Designing a minibinder against Suppressor of fused protein (SUFU)

The target is Suppressor of fused protein (SUFU) from Cellulomonadaceae.

Target sequence: MTAPTPHDLARTILAQPPYGRPTYRALTAEDGPPAPGFMITAATPTTSDPQLVAAVPGIRWLVAFMNYTARDISGLTGDLTGSEVAVLPGAVFGAVGSFRPEGAPFDVLVAAEMVREPMPDPVWPADNAGMERMVLEALFAPSLPSTEDPAKYTGPFAWETPQG

Starting binder sequence: MYEELIEMYKEAFENGLYADANFLLFELFEALIADPNLTEEEREYYRKLAEELKRFMEERGLPTRVAEKLIEALDEKKS

Modelled complex:
């Protein structure tokens, strides 16, 4: 026995500051894209490192989450190079746009979180073109290769439309 | 058994931290789905909690789908 209780885990996650930065997840053609407006319905692993998931074999969409309420939980796994950010259930995202990076086998789907309560200002800009530029720059930034396994950040995630 | 999650949820909700409250309800939902040993009393109590959240969210124009899913899951465990 050593697993934290559900309330201890939740307390630990909520103790992390909100992560107002882009995070990313890879989807294959079989997974299909999310709807233009969606609500997260289970904690969703995403990575702060878009280059990690951009190289996933068979990737068709790279979803860029422009977050307010997500939490950087990389320190909780003990992984020195960890990039995991939890997108929390209840978070609502609206489509900003999509684009295909030059030479890429995937479209980038940019979705911005919509919040109804005060949150710290995120680092991402409010305008659509600015958000797309930020993602594109991150995709092509010089960086050290990651040794992290991208499987956690690949595949479908639990979402549904926020209105029935 | 889930009392601390419930207390954390109520505190977040009372303080207007609705994203935190929603997260805590989803965590409660996942834990309850995984628990094979819920008593009928526990099931009914959690069902009432989800109904309360649903009403509060409707009043504020917030998504109610989380509470609806929990109610549905608890009704399915009733057998």
């Amino acid at each position: 026995m050593t697993a934290p209780t559900p309330h201890d885990l939740a307390r630990t996650i909520l103790a992390q500051p909100p992560y107002g930065r882009p995070t990313y997840r890879a989807l294959t053609a079989e997974d299909g894209p999310p709807a233009p407006g969606f609500m997260i319905t289970a904690a969703t692993p995403t990575t702060s490192d878009p280059q990690l998931v951009a190289a996933v074999p068979g990737i068709r969409w790279l979803v860029a989450f422009m977050n307010y309420t997500a939490r950087d939980i990389s320190g909780l796994t003990g992984d020195l190079t960890g990039s995991e950010v939890a997108v929390l259930p209840g978070a609502v995202f609206g489509a900003v746009g999509s684009f295909r990076p030059e030479g890429a086998p995937f479209d980038v789907l940019v979705a911005a979180e919509m919040v109804r309560e005060p949150m710290p200002d995120p680092v991402w800009p409010a305008d659509n073109a600015g958000m797309e530029r930020m993602v594109l720059e991150a995709l092509f930034a010089p960086s050290l290769p990651s040794t992290e396994d991208p499987a956690k950040y690949t595949g479908p995630f639990a979402w549904e439309t926020p209105q029935g | 058994m889930y009392e601390e999650l419930i207390e954390m949820y109520k505190e977040a909700f009372e303080n207007g931290l609705y994203a935190d409250a929603n997260f805590l309800l989803f965590e409660l939902f996942e834990a309850l789905i995984a628990d094979p040993n819920l008593t009928e009393e526990e099931r009914e109590y959690y069902r009432k909690l989800a109904e309360e959240l649903k009403r509060f969210m409707e009043e504020r124009g917030l998504p109610t789908r989380v509470a609806e899913k929990l109610i549905e899951a608890l009704d399915e465990k009733k057998s």

Every structure and every change in binding described here is a computer prediction, not a measurement.

Problem 1. The starting binder has no reliable placement on the target, so Ala19 in its second helix and Arg65 in its fourth have no known partners. What do Ala19Ile and Arg65Leu do?

Solution. Computed binding goes down. The variant also lacks a reliable placement, so contacts cannot explain why. The starting design stays.

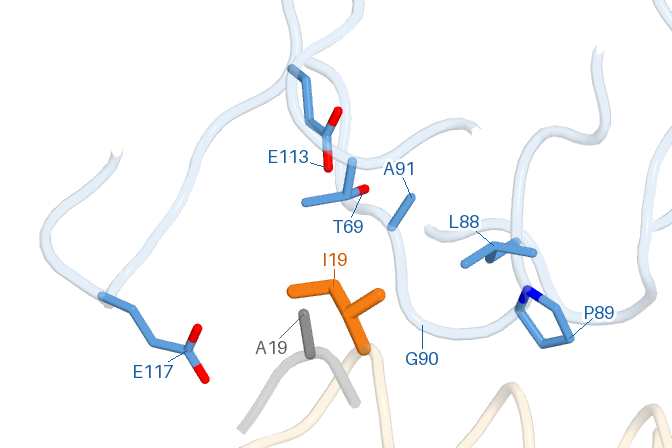
Ala19Ile near target Thr69, Leu88, Pro89 and Glu117, with the old side chain gray, the new one orange and target residues blue. Dashes in these pictures mark polar contacts in a single prediction; a bond that most other predictions lack is treated as absent in the text.

Problem 2. Binder loop residues Leu17 and Pro63 likewise have no known partners. What follows from Leu17Arg and Pro63Phe?

Solution. The pair is expected to help, and both mutations are kept. The binder now has a defined position, with Arg17 grazing target Glu117 and Phe63 resting against target Met39 and Pro162. An aromatic ring plausibly suits that nonpolar patch, though either mutation could be responsible.

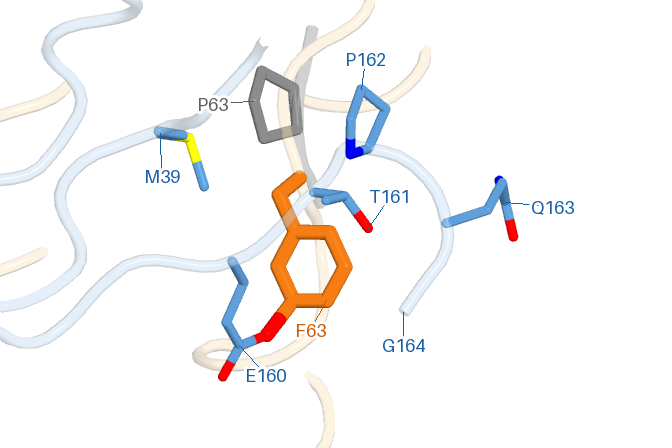
Pro63Phe near target Met39, Glu160 and Pro162, with the two binders superimposed.

Problem 3. Binder Ala19 lies against target Thr69 and hydrogen-bonds through its backbone to Glu117, while binder Phe63 touches target Met39 and Pro162. How do Ala19Ile and Phe63Trp fare?

Solution. Computed binding goes down sharply, and the pair is dropped. The model can no longer place the binder reliably. Both side chains grow, so crowding at either site is a possible cause.

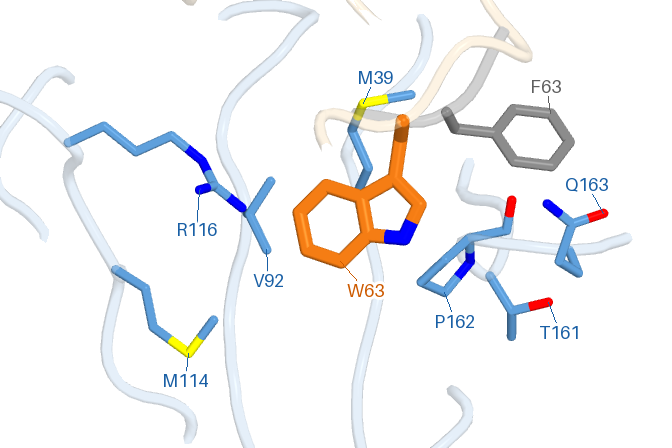
Phe63Trp near target Met39, Val92, Met114 and Pro162, with the two binders superimposed.

Problem 4. Ile33, in the binder's second helix, has no lasting target contact, and Phe63 sits on target Met39 and Pro162. What is the effect of Ile33Glu with Phe63Pro?

Solution. This step is expected to hurt and is set aside. Glu33 stays clear of the target, while Pro63 touches target Val92 and Pro162 but not Met39. Proline probably covers the patch less well than phenylalanine, though a new charge at position 33 could also disturb the binder.

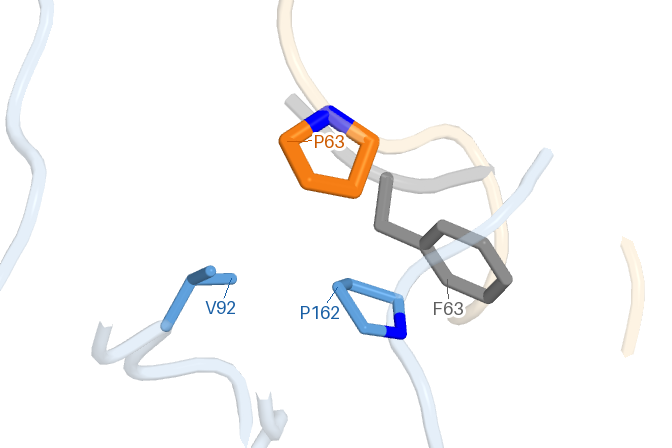
Phe63Pro beside target Val92 and Pro162, with the two binders superimposed.

Problem 5. Tyr18, in the binder's second helix, leans on target Glu117 and forms a backbone hydrogen bond to it. Binder Phe63 still touches target Met39 and Pro162. What about Tyr18Phe with Phe63Pro?

Solution. Computed binding goes down, so neither is kept. Phe18 preserves the interactions with Glu117, but Pro63 has no lasting target contact. Phe63Pro is shared with the previous step, which suggests that the ring at position 63 matters.

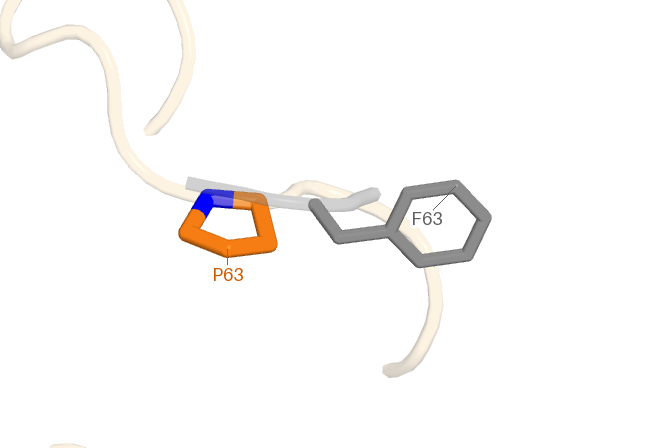
Phe63Pro with the two binders superimposed and no target residue close enough to draw.

Problem 6. Asp20, in the binder's second helix, touches target Leu14 and forms a salt bridge with Arg71. Val66, in the fourth helix, has no lasting target contact. How does the design respond to Asp20Tyr and Val66Ile?

Solution. They are expected to hurt badly and are discarded. No dependable binding position remains. Tyrosine is bulky and cannot supply the negative charge that pairs with Arg71, a likely cause, although Val66Ile may contribute.

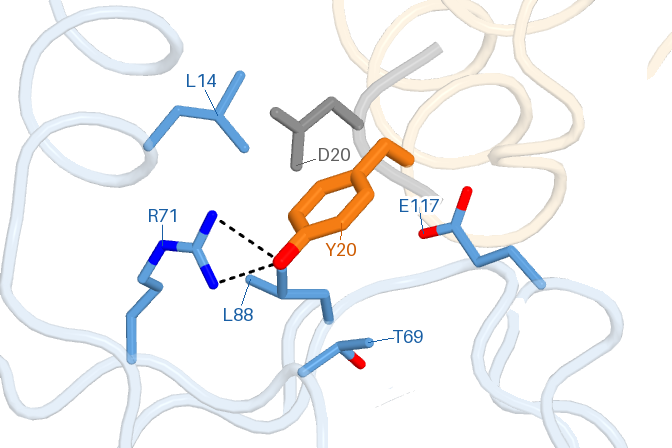
Asp20Tyr near target Leu14, Thr69, Arg71 and Leu88.

Problem 7. Neither Lys10 in the binder's first helix nor Phe56 in its third has a lasting target contact. What comes of Lys10Glu and Phe56Lys?

Solution. Computed binding goes up, making this the best design so far. The new residues also stay off the target. Elsewhere, binder Phe63 trades its packing on target Met39 for Arg116, and binder Arg65 shifts its packing from target Glu160 to Pro162. The gain may come from a change in how the binder's helices and loop settle, but the contacts do not establish this.

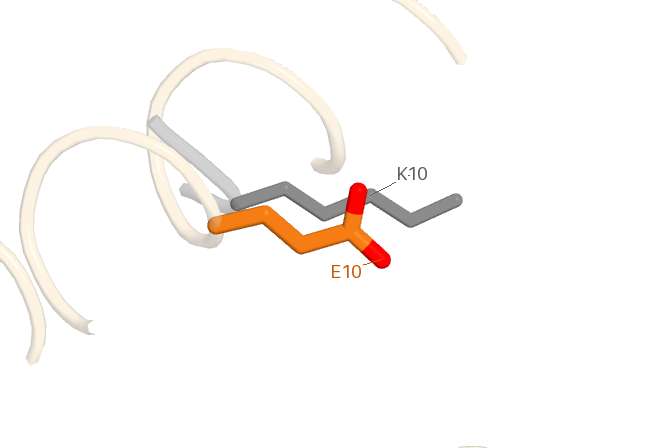
Lys10Glu, with no target residue close enough to draw.

Problem 8. Ile6, in the binder's first helix, has no lasting target contact, and binder Ala19 hydrogen-bonds through its backbone to target Glu117. What do Ile6Val and Ala19Gly do?

Solution. Computed binding is essentially unchanged, and the pair is not adopted. Val6 stays off the target, Gly19 only brushes target Thr69 and Glu117, and binder Gly61 gains a backbone hydrogen bond to target Arg116. Position 19 seems to tolerate a smaller residue.

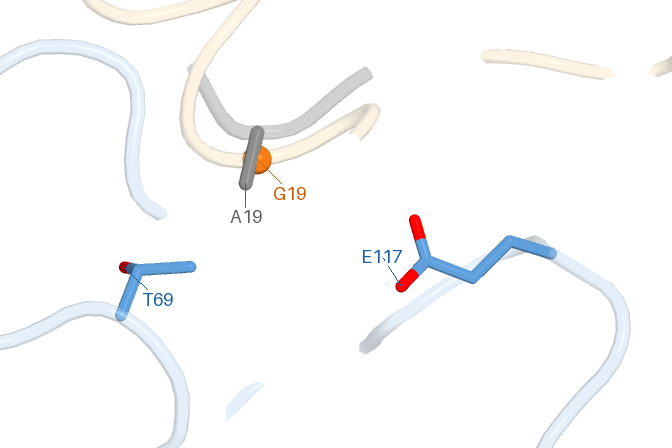
Ala19Gly beside target Thr69 and Glu117.

Problem 9. Binder Asp20 touches target Leu14 and pairs with Arg71. Lys69, in the binder's fourth helix, lies against target Glu160 in a salt bridge. How do Asp20Glu and Lys69Ser fare?

Solution. The step is expected to hurt and is not carried forward. Glu20 retains aspartate's interactions, but Ser69 hardly reaches Glu160, and binder Met8 loses target His7 and Ala10. Short, uncharged serine cannot form the salt bridge, which is the likelier cause, though the longer Glu20 might also shift the binder.

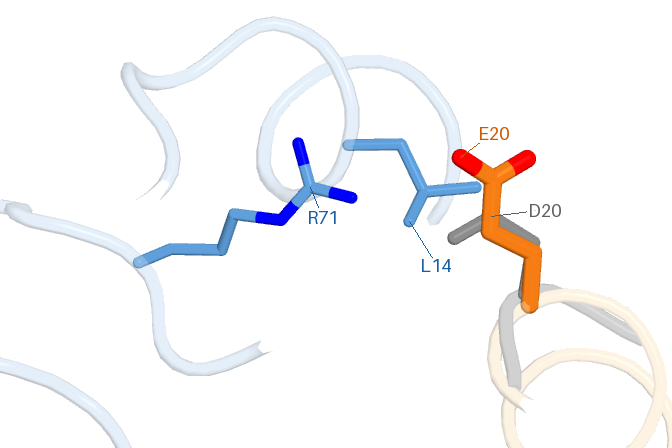
Asp20Glu beside target Leu14 and Arg71.

Problem 10. Binder Ala19 has its backbone hydrogen bond to target Glu117. Phe23, in the same helix, nestles among target Ala10, Ile13, Leu14, Leu88 and Pro89. What follows from Ala19Leu and Phe23Met?

Solution. Computed binding goes down steeply, and both are rejected. The binder loses its defined position. Leucine may be too large for position 19, and flexible methionine may fill the hydrophobic pocket less well than a rigid ring.

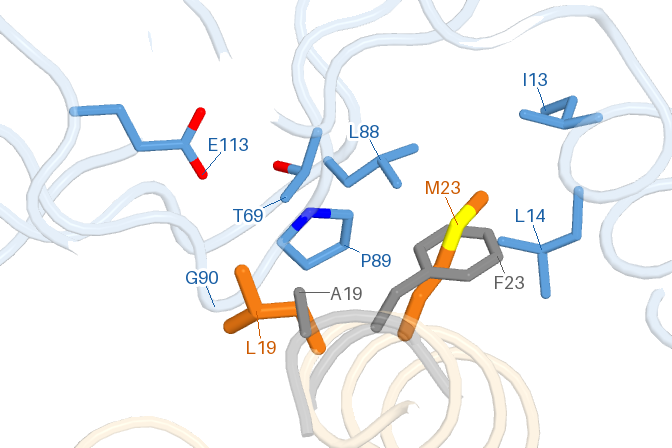
Phe23Met and Ala19Leu near target Ile13, Leu14, Thr69, Leu88 and Pro89.

Problem 11. Glu4, in the binder's first helix, rests on target His7, and binder Phe23 occupies the same hydrophobic pocket. What is the effect of Glu4Ile with Phe23Met?

Solution. They are expected to hurt, so the best design so far stands. Ile4 still touches His7, and Met23 keeps the pocket contacts except Leu88. Binder Met8 loses target His7 and Ala10, and binder Asn22 loses its hydrogen bond to the backbone of target Gly90, although the bond from binder Gly61 to target Arg116 appears. A looser fit in the pocket may be to blame. The milder decline here suggests that Ala19Leu added to the harm in step 10.

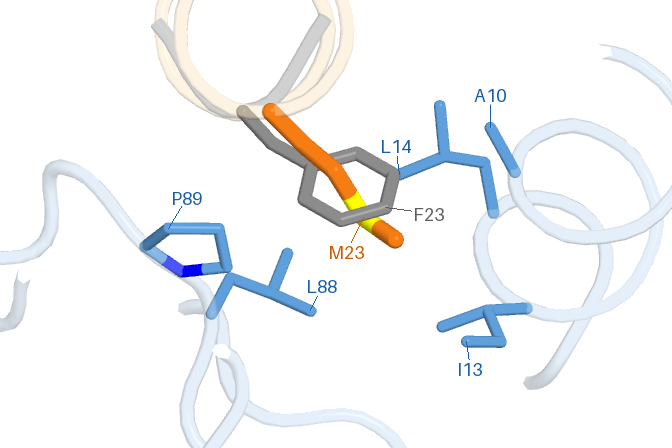
Phe23Met among target Ala10, Ile13, Leu14, Leu88 and Pro89.

Problem 12. Ile6 and Tyr9, both in the binder's first helix, have no lasting target contacts. What comes of Ile6Val and Tyr9Thr?

Solution. Computed binding goes up, and both are kept. Neither new residue engages the target. Binder Gly61 gains the backbone hydrogen bond to target Arg116, while binder Leu5 loses target Pro6 and binder Met8 loses target Ala10. That bond also appears in steps 8 and 11 without a benefit, so the contacts leave the gain unexplained.

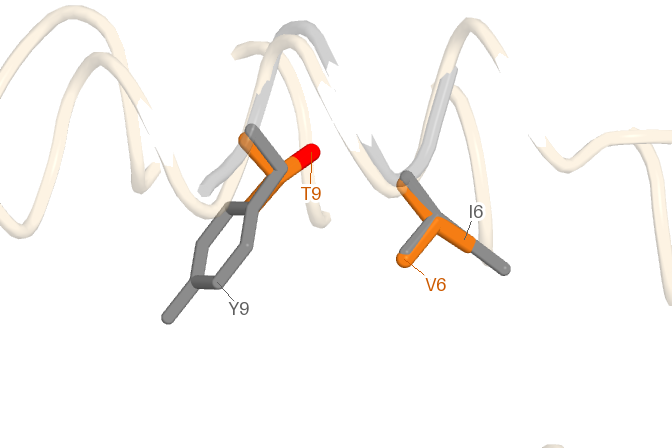
Ile6Val and Tyr9Thr, with no target residue close enough to draw.

Problem 13. Binder Glu4 touches target His7 and now forms a salt bridge with Arg11. Binder Tyr18 leans on target Glu117 and bonds to it through the backbone. What about Glu4Lys and Tyr18Glu?

Solution. The pair is expected to hurt severely and is dropped. Lys4 keeps His7 but loses the salt bridge. Glu18 still touches Glu117 but hydrogen-bonds to the backbone of target Arg116 instead. Binder Ala19, Asn22 and Leu62 lose their links to target Glu117, Gly90 and Arg116, respectively. New contacts, including a salt bridge from binder Arg60 to target Glu117, do not compensate. Each mutation puts a charge near a like charge on the target, so repulsion is a plausible reason.

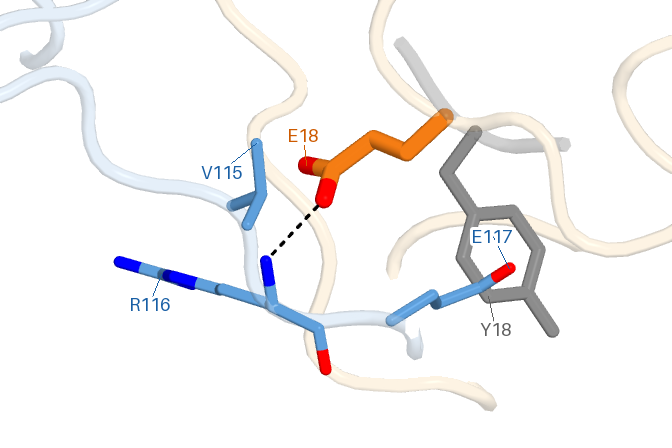
Tyr18Glu beside target Val115, Arg116 and Glu117.

Problem 14. Phe26, in the binder's second helix, lies on target Thr41 and Pro89. Binder Phe63 now sits against target Val92, Met114 and Arg116. How do Phe26Leu and Phe63Arg fare?

Solution. Computed binding goes down a long way, and neither is kept. The model finds no reliable placement. Leucine offers less surface than the ring it replaces, and arginine brings a positive charge to a largely nonpolar patch beside Arg116. Either could account for the loss.

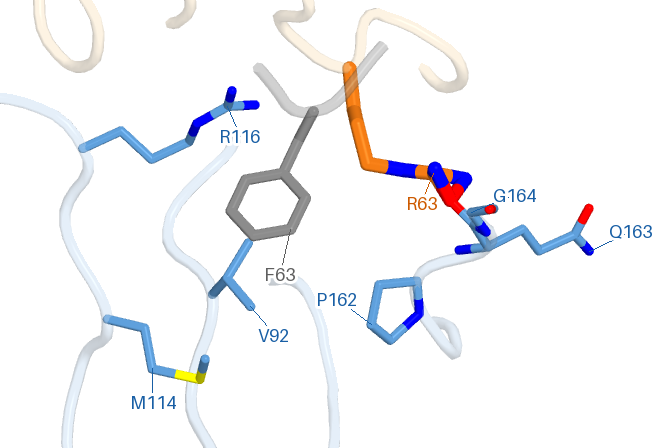
Phe63Arg near target Val92, Met114, Arg116 and Pro162.

Problem 15. Binder Arg17 only grazes target Glu117, while binder Phe23 sits among target Ala10, Ile13, Leu14, Leu88 and Pro89. What do Arg17Asn and Phe23Val do?

Solution. They are expected to hurt greatly and are discarded. The binder again has no dependable position. Valine is probably too short to fill the pocket, though losing the positive charge near Glu117 may also matter.

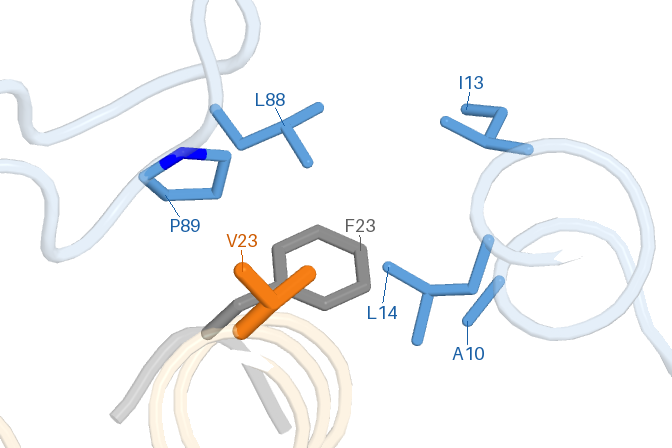
Phe23Val among target Ala10, Ile13, Leu14, Leu88 and Pro89.

The best design overall comes from step 12 and carries Ile6Val, Tyr9Thr, Lys10Glu, Leu17Arg, Phe56Lys and Pro63Phe. Its computed binding is far above that of the start, and its interface is predicted with confidence.

Final binder sequence: MYEELVEMTEEAFENGRYADANFLLFELFEALIADPNLTEEEREYYRKLAEELKRKMEERGLFTRVAEKLIEALDEKKS

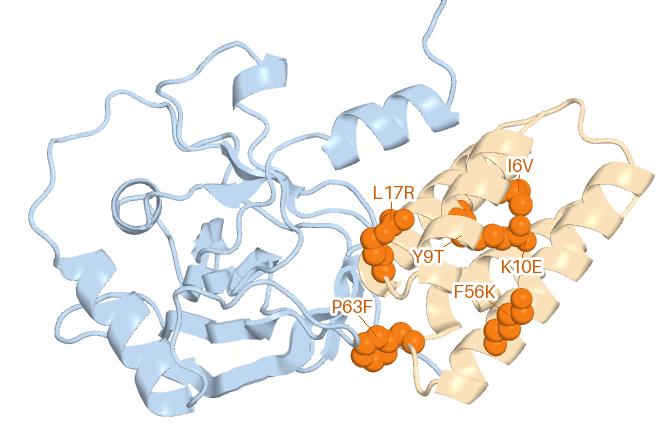
The final complex, with the target pale blue, the binder pale orange and side chains that differ from the start shown as orange spheres.

Because the mutations come in pairs, preferences at single positions are inferences. The predictions favor aromatic rings on the target's nonpolar patches: binder Phe23 in the pocket of target Ala10, Ile13, Leu14, Leu88 and Pro89, binder Phe26 on target Thr41 and Pro89, and binder Phe63 on target Val92, Met114 and Arg116. They also favor complementary charges, with binder Glu4, Asp20 and Lys69 facing target Arg11, Arg71 and Glu160, respectively, and binder Arg65 also pairing with Glu160. An aromatic residue at binder position 18 and a small one at 19 suit the backbone hydrogen bonds to target Glu117, while binder Asn22 bonds to the backbone of target Gly90.

The predictions argue against bulk at binder position 19, replacing the phenylalanines at 23, 26 or 63, removing salt bridges, and placing like charges near target Arg11, Arg116 or Glu117.